# Editing a minibinder against a hydrogenase maturation protease

A phenylalanine on a loop of the target, a hydrogenase maturation protease from Bacillales, nestles among the side chains of a 91-residue minibinder. Nothing here is measured: both structures and binding outcomes are computed.

Target sequence: MKKTFILGIGNRLMKDDGVGIYIAEELMKTEKILDCEYIIGESDIDYSLSKLEGAEFIIILDAILSGGNPGDIGVYSLEKTDFHRFLGLSPHNMHLFQALYEQRDKLKGCLIGVEPFDISFQIGLSRELERKWPEIVSKIKKTIDEILSNRG

Starting binder: SNAEANGGLTDEDARKMIKLLRSDLAWVKQQIETKPHHPSNKNNYRKLRRTIKELREKMGKKFPKEVAELEAKLEELRQMLIANGVLEPGE

The predicted pose of the binder on its target:
Amino acid sequence: MKKTFILGIGNRLMKDDGVGIYIAEELMKTEKILDCEYIIGESDIDYSLSKLEGAEFIIILDAILSGGNPGDIGVYSLEKTDFHRFLGLSPHNMHLFQALYEQRDKLKGCLIGVEPFDISFQIGLSRELERKWPEIVSKIKKTIDEILSNRG
Amino acid sequence: SNAEANGGLTDEDARKMIKLLRSDLAWVKQQIETKPHHPSNKNNYRKLRRTIKELREKMGKKFPKEVAELEAKLEELRQMLIANGVLEPGE
Repeated sequence: MKKTFILGIGNRLMKDDGVGIYIAEELMKTEKILDCEYIIGESDIDYSLSKLEGAEFIIILDAILSGGNPGDIGVYSLEKTDFHRFLGLSPHNMHLFQALYEQRDKLKGCLIGVEPFDISFQIGLSRELERKWPEIVSKIKKTIDEILSNRG
Repeated sequence: SNAEANGGLTDEDARKMIKLLRSDLAWVKQQIETKPHHPSNKNNYRKLRRTIKELREKMGKKFPKEVAELEAKLEELRQMLIANGVLEPGE
């Protein structure tokens, strides 16, 4: 059985930029996926990298600006995506994505990104994202199940 | 999660954000130096500009020296981007 890590990253201080953290926490609390390790990395790159020792596959949960509509969910291969094109609005995460790209021969994975409604200096999700929360969590769980089913 | 704990921003939240902004400004500066025409540089600058403006508006009276430091570093990035042709002078 391949060991998979689910990493929640972002910044709780910037509204919807915390969404990856909150989703990871929700999954840990309600329905933990078997054979997955959960990491709440927030904006701590060194901590996140240290906790990934021994990982063979990683699913990163984060906010992403890719040109989609707020609330949209996208999936991006870590080894095939130049995240500077998609994540130019999240500088605190760029060290992590660069480090993971440099290890792409050993560590495979993907980013599941949620398009934000509001990235402002304030704790908590935007009202708009909160209104969609059950839908977003449900879709993330289905997406994780599909990813894990397809990697064999 | 303590996401809704107090509803407002504390001095400790501001200190954490200042620390993160210092790190982000340094990292973006390095990216501008090593990849001067990369399209993410402008977007990274604009996000930092917005976030620093909000920090000044919400916590600037309590952290005037720290905000001034961050704004000076942001202006340095702005000038580098203008020099590289990535940003217009009015931006």

Each mutant carries one binder edit and is compared with the current lead, the best design so far.

## The target's F121 loop and P91 helix

Mutant 1 is L9R. Binder L9, in a loop, rests against target F121 and I123. Should L9R go into affinity maturation?

Prediction: No; it seems to undermine binding severely. The mutant cannot be placed reliably on the target, so its contacts are unknown. A charged arginine probably suits this hydrophobic patch poorly.

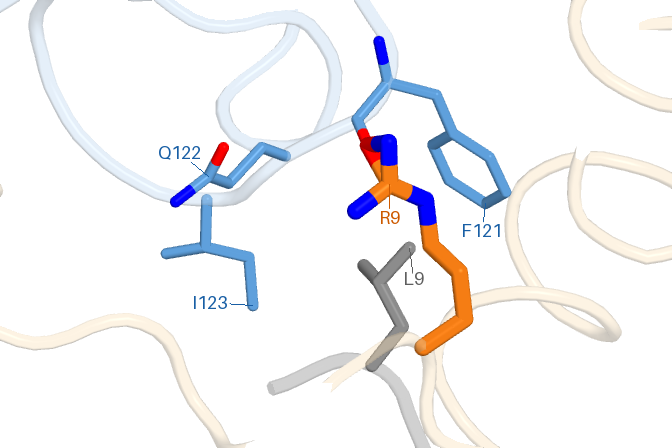
L9R beside target F121, Q122 and I123, with the old side chain gray, the new one orange and target residues blue. Dashes in these pictures mark polar contacts in a single prediction; some don't hold up in repeat predictions, and the text doesn't count them.

Mutant 2 is N44L. Binder N44, on helix 3, touches target P91. Is binding stronger or weaker?

Prediction: Much stronger, and N44L is carried forward in the current lead. Leucine still touches target P91, while binder W27 gains target Q98 and binder K16 loses target L13. A nonpolar side chain likely matches the proline ring better than an amide, which is costly to strip of water.

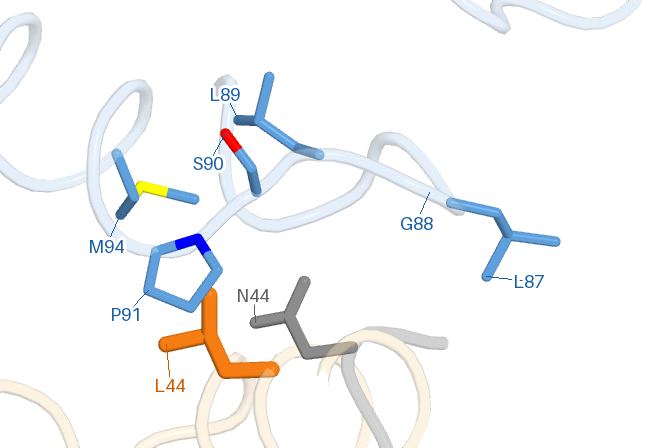
N44L beside target L87, G88, L89, S90, P91 and M94.

## The binder's helix 2

Mutant 3 is M17Y. Binder M17 lies against target L13, M14 and F121. What is the binding verdict?

Prediction: Unfavorable, with far weaker binding expected. Tyrosine keeps those partners and adds target N11, while binder L9 loses target Q122. The rigid ring may fit badly where flexible methionine can adapt to its neighbors.

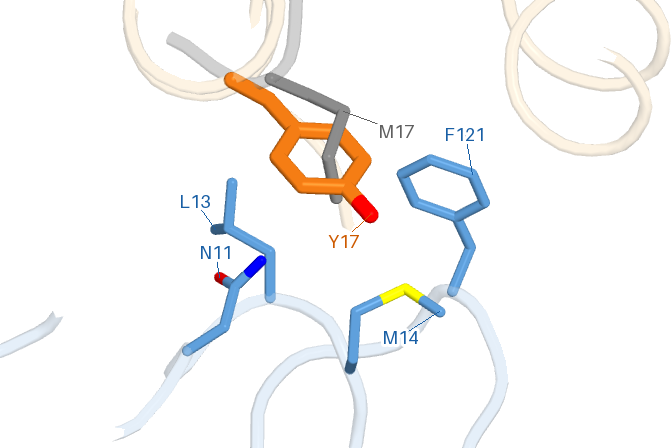
M17Y among target N11, L13, M14 and F121.

Mutant 4 is D13E. Binder D13 touches target L13. Does this mutant outperform the current lead?

Prediction: No; it underperforms. Glutamate keeps that contact. Binder L9 trades target Q122 and I123 for L13, binder T51 gains target F121, and binder K58 loses its hydrogen bond to the target F121 backbone. Extending a negative charge farther toward this largely nonpolar surface may be the cost.

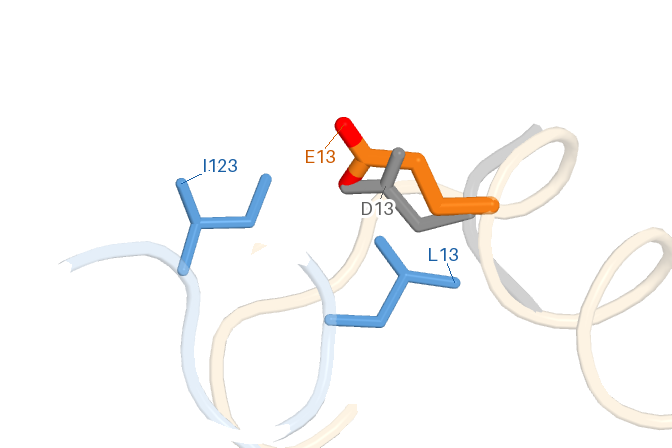
D13E near target L13 and I123.

Mutant 5 is D24N. Binder D24 touches target P91 and H92, hydrogen bonding to the histidine's backbone and side chain. Can it be ordered without fear of losing binding?

Prediction: No; binding likely drops sharply. No dependable bound arrangement emerges. Asparagine is similar in size but loses the charge and replaces an acceptor oxygen with a donor group, which plausibly disrupts the paired hydrogen bonds.

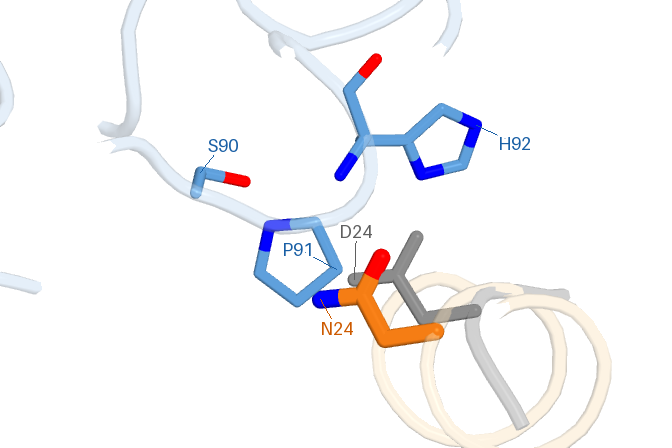
D24N beside target S90, P91 and H92.

## The binder's helix 3

Mutant 6 is M59T. In the current lead, binder M59 reaches target F121. Does M59T belong in affinity maturation?

Prediction: No; it seems to weaken binding greatly. Threonine makes no lasting target contact. Binder L9 also loses target Q122 and I123, and binder D24 loses its packing against target H92. The short, branched side chain may leave the hydrophobic cluster underfilled or unsettle the helix.

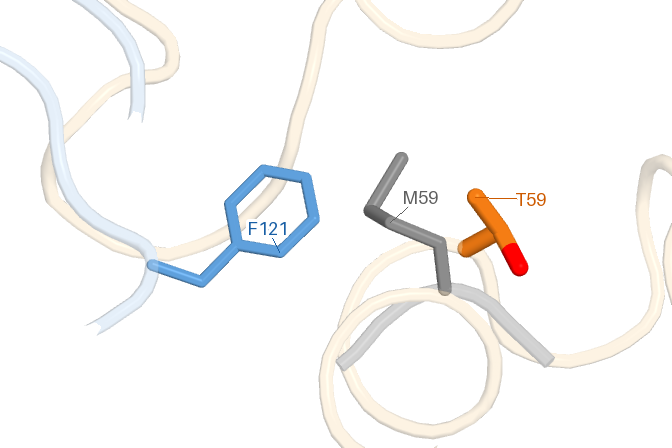
M59T with target F121.

Mutant 7 is K58L. Binder K58 lies along target F121 and hydrogen bonds to its backbone. Which word fits the mutant's binding, stronger or weaker?

Prediction: Weaker. Leucine keeps the packing but cannot form the hydrogen bond, and binder L9 loses target Q122. The missing bond need not be the cause; this position may simply prefer a side chain with some polar character.

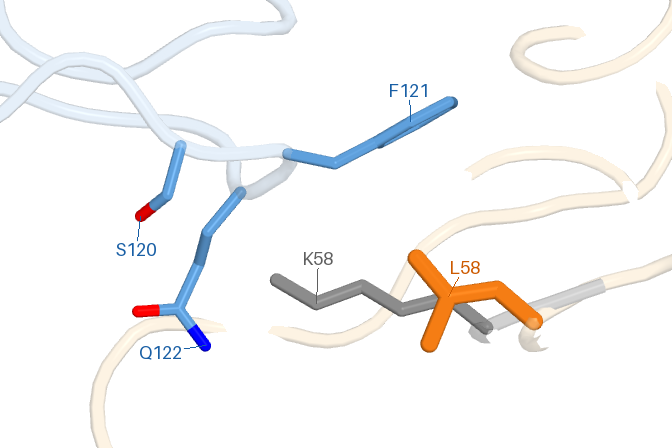
K58L beside target S120, F121 and Q122.

Mutant 8 is K47W. Binder K47 touches target G88 and S90 in the current lead. What is the verdict on binding?

Prediction: Favorable, with stronger binding expected, so K47W joins N44L in the current lead. Tryptophan spreads across target L89, S90, P91 and H92. Its broad ring probably covers this junction of loop and helix better than a slender, mobile lysine.

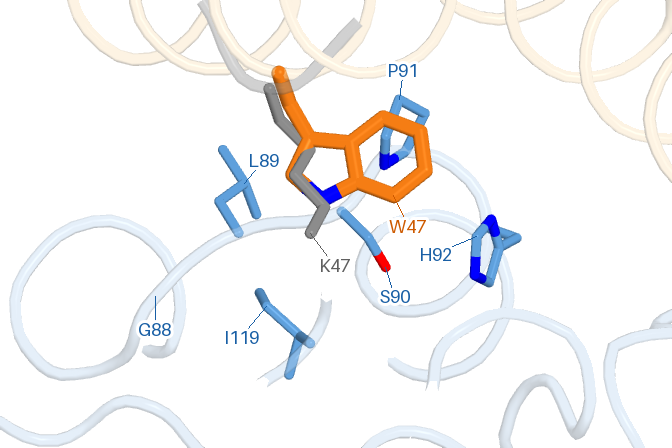
K47W with target G88, L89, S90, P91, H92 and I119.

Mutant 9 is T51Y. Binder T51 only grazes target M14. Is it fair to say that this mutant binds better than the current lead?

Prediction: No; it binds less well. Tyrosine meets target M14 and H92 and hydrogen bonds to target D17. Binder W47 loses target H92 while gaining D17 and L65, and binder N43 gains target G88. The new ring may push the tryptophan from a better position, outweighing the added contacts.

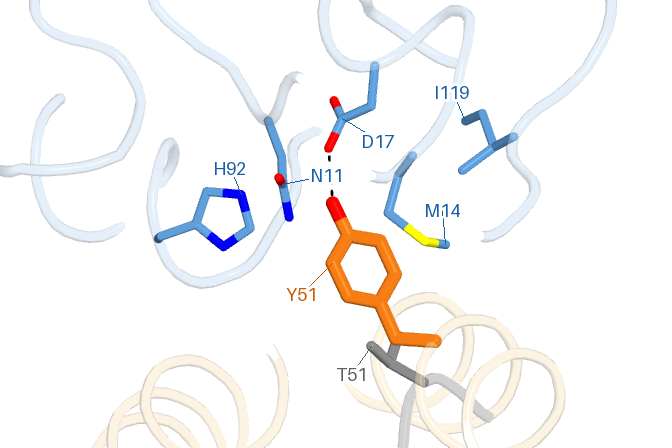
T51Y among target N11, M14, D17, H92 and I119.

Mutant 10 is K58R, replacing the binder lysine that touches target F121 and bonds to its backbone. Is it safe to order without losing binding?

Prediction: Yes; binding should hold steady, though the current lead keeps lysine. Arginine preserves both interactions, while binder L9 loses target I123. One long, positive side chain apparently substitutes for another.

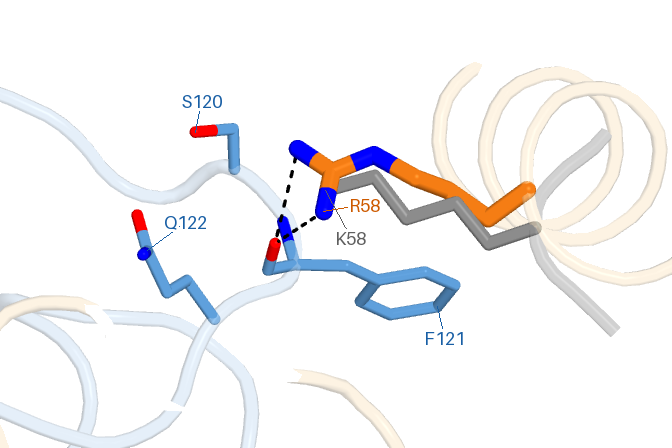
K58R beside target S120, F121 and Q122.

## The binder's loop before helix 2

Mutant 11 is G7I. Binder G7 brushes target Q122 and I123. Should G7I enter affinity maturation?

Prediction: Optional; binding seems unaffected, and the edit is not kept. Isoleucine finds no consistent partner on the target, so its added hydrophobic surface probably goes unused.

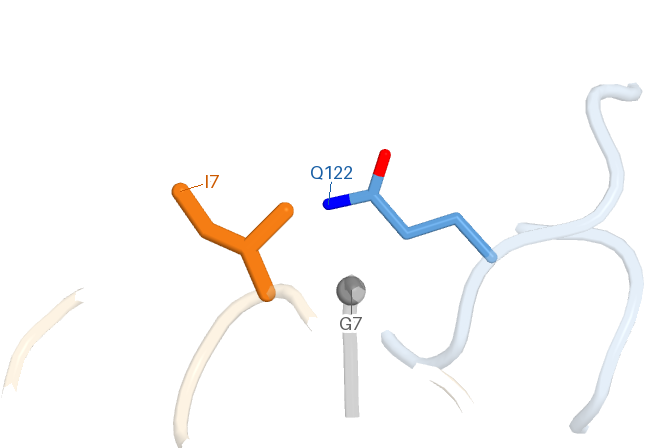
G7I near target Q122.

Mutant 12 is G8N. Binder G8 makes only glancing contact with target I123. Does binding become stronger or weaker?

Prediction: Neither; it is about equal, and glycine stays. Asparagine touches the same residue just as lightly, and its amide appears to find no target partner for a hydrogen bond.

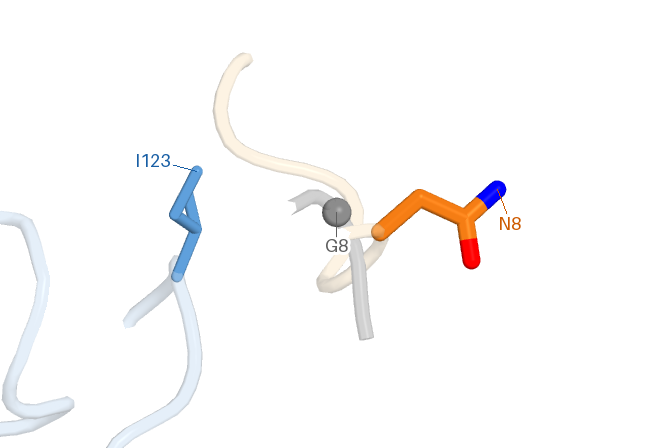
G8N near target I123.

Mutant 13 is G8V, at the same binder glycine on the fringe of target I123. What is the binding verdict here?

Prediction: Indifferent, with no real change, and the current lead stands. Valine also just skims that isoleucine. With polar and nonpolar replacements behaving alike, the position seems peripheral.

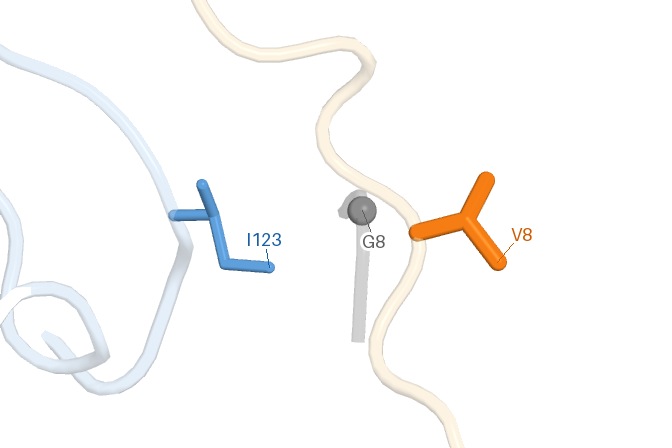
G8V near target I123.

Mutant 14 is G7P, at the binder glycine that lightly meets target Q122 and I123. Does it outperform the current lead?

Prediction: No; binding is on par, and the edit is left out. Proline has no persistent target contact, although binder N43 gains target L87. The loop seems to tolerate a stiffer backbone without profiting from it.

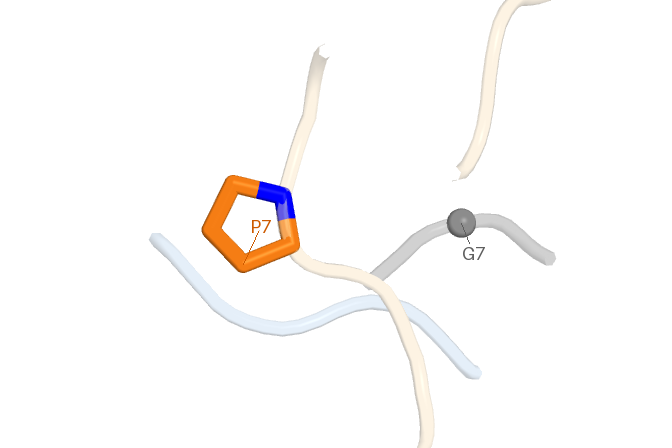
G7P, with the old binder laid onto the new pose and no target residue close enough to draw.

## Around target F121 and L13

Mutant 15 is K58T. Binder K58 offers target F121 both packing and a backbone hydrogen bond. Can this mutant be ordered without worry about binding?

Prediction: Yes; binding should stay level, and the current lead is unchanged. Threonine keeps the packing but loses the bond, while binder T51 gains firmer contact with target M14. The bond therefore looks dispensable. Lysine, arginine and threonine all have polar groups, which may explain why they fare better than leucine.

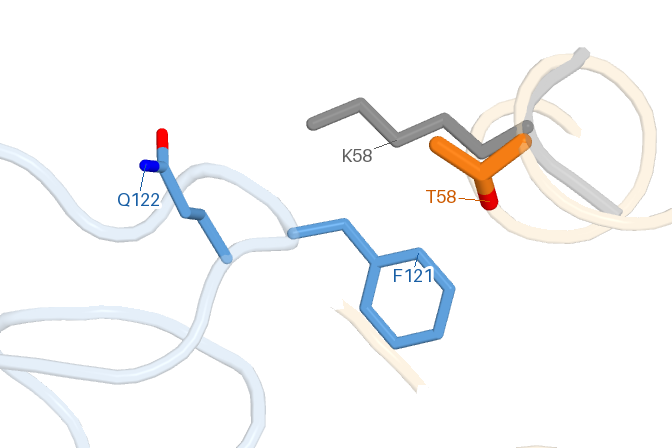
K58T beside target F121 and Q122.

Mutant 16 is L55I. Binder L55, on helix 3, presses against target F121. Is L55I worth taking into affinity maturation?

Prediction: Optional; binding seems unchanged, and leucine is retained. Isoleucine holds the contact, and binder M59 regains contact with the same ring. Either isomer apparently supplies enough hydrophobic surface.

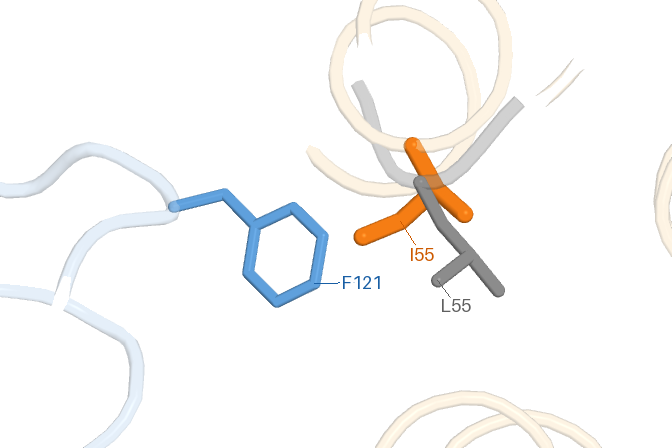
L55I with target F121.

Mutant 17 is D13Q. Binder D13, on helix 2, sits against target L13. Is the mutant's binding stronger or weaker?

Prediction: Neither; it is about equal, so aspartate stays. Glutamine touches target L13 and I123, binder K16 forms a salt bridge with target E42, and binder T51 gains target F121. Binder L9 loses target I123, and binder K58 loses its backbone hydrogen bond. D13E shares those losses, so its poorer predicted binding more likely reflects where its charge sits than length alone.

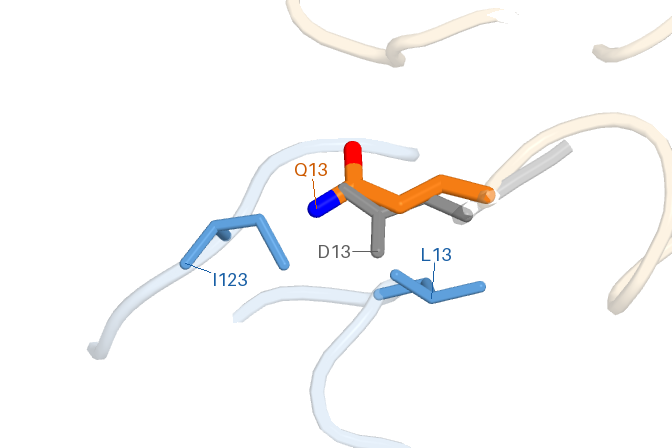
D13Q near target L13 and I123.

## The whole interface

The best design combines N44L and K47W and is predicted to bind far better than the start, with a confidently modelled interface.

Final binder: SNAEANGGLTDEDARKMIKLLRSDLAWVKQQIETKPHHPSNKNLYRWLRRTIKELREKMGKKFPKEVAELEAKLEELRQMLIANGVLEPGE

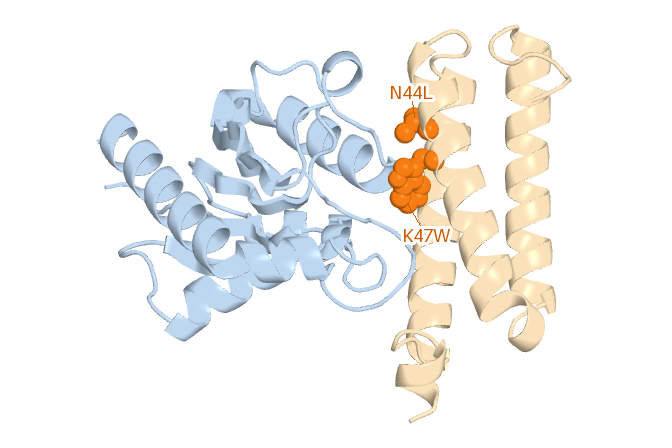
The final complex, with the target pale blue, the binder pale orange and the N44L and K47W side chains as orange spheres.

Around target P91 and H92, the predictions favor leucine at binder position 44, a broad aromatic ring at 47, and aspartate at 24 to accept hydrogen bonds. Binder W27, V28 and L48 also cover the proline, though no edit tests them.

Around target F121, L13, M14 and I123, they favor keeping nonpolar side chains in the binder: leucine at 9, methionine at 17 and 59, and leucine or isoleucine at 55. Binder position 58 accepts lysine, arginine or threonine, while 7 and 8 tolerate every replacement tried.

In the binder, the predictions argue against arginine at 9, glutamate at 13, bulky tyrosine at 17 or 51, neutral asparagine at 24, leucine at 58 and short threonine at 59.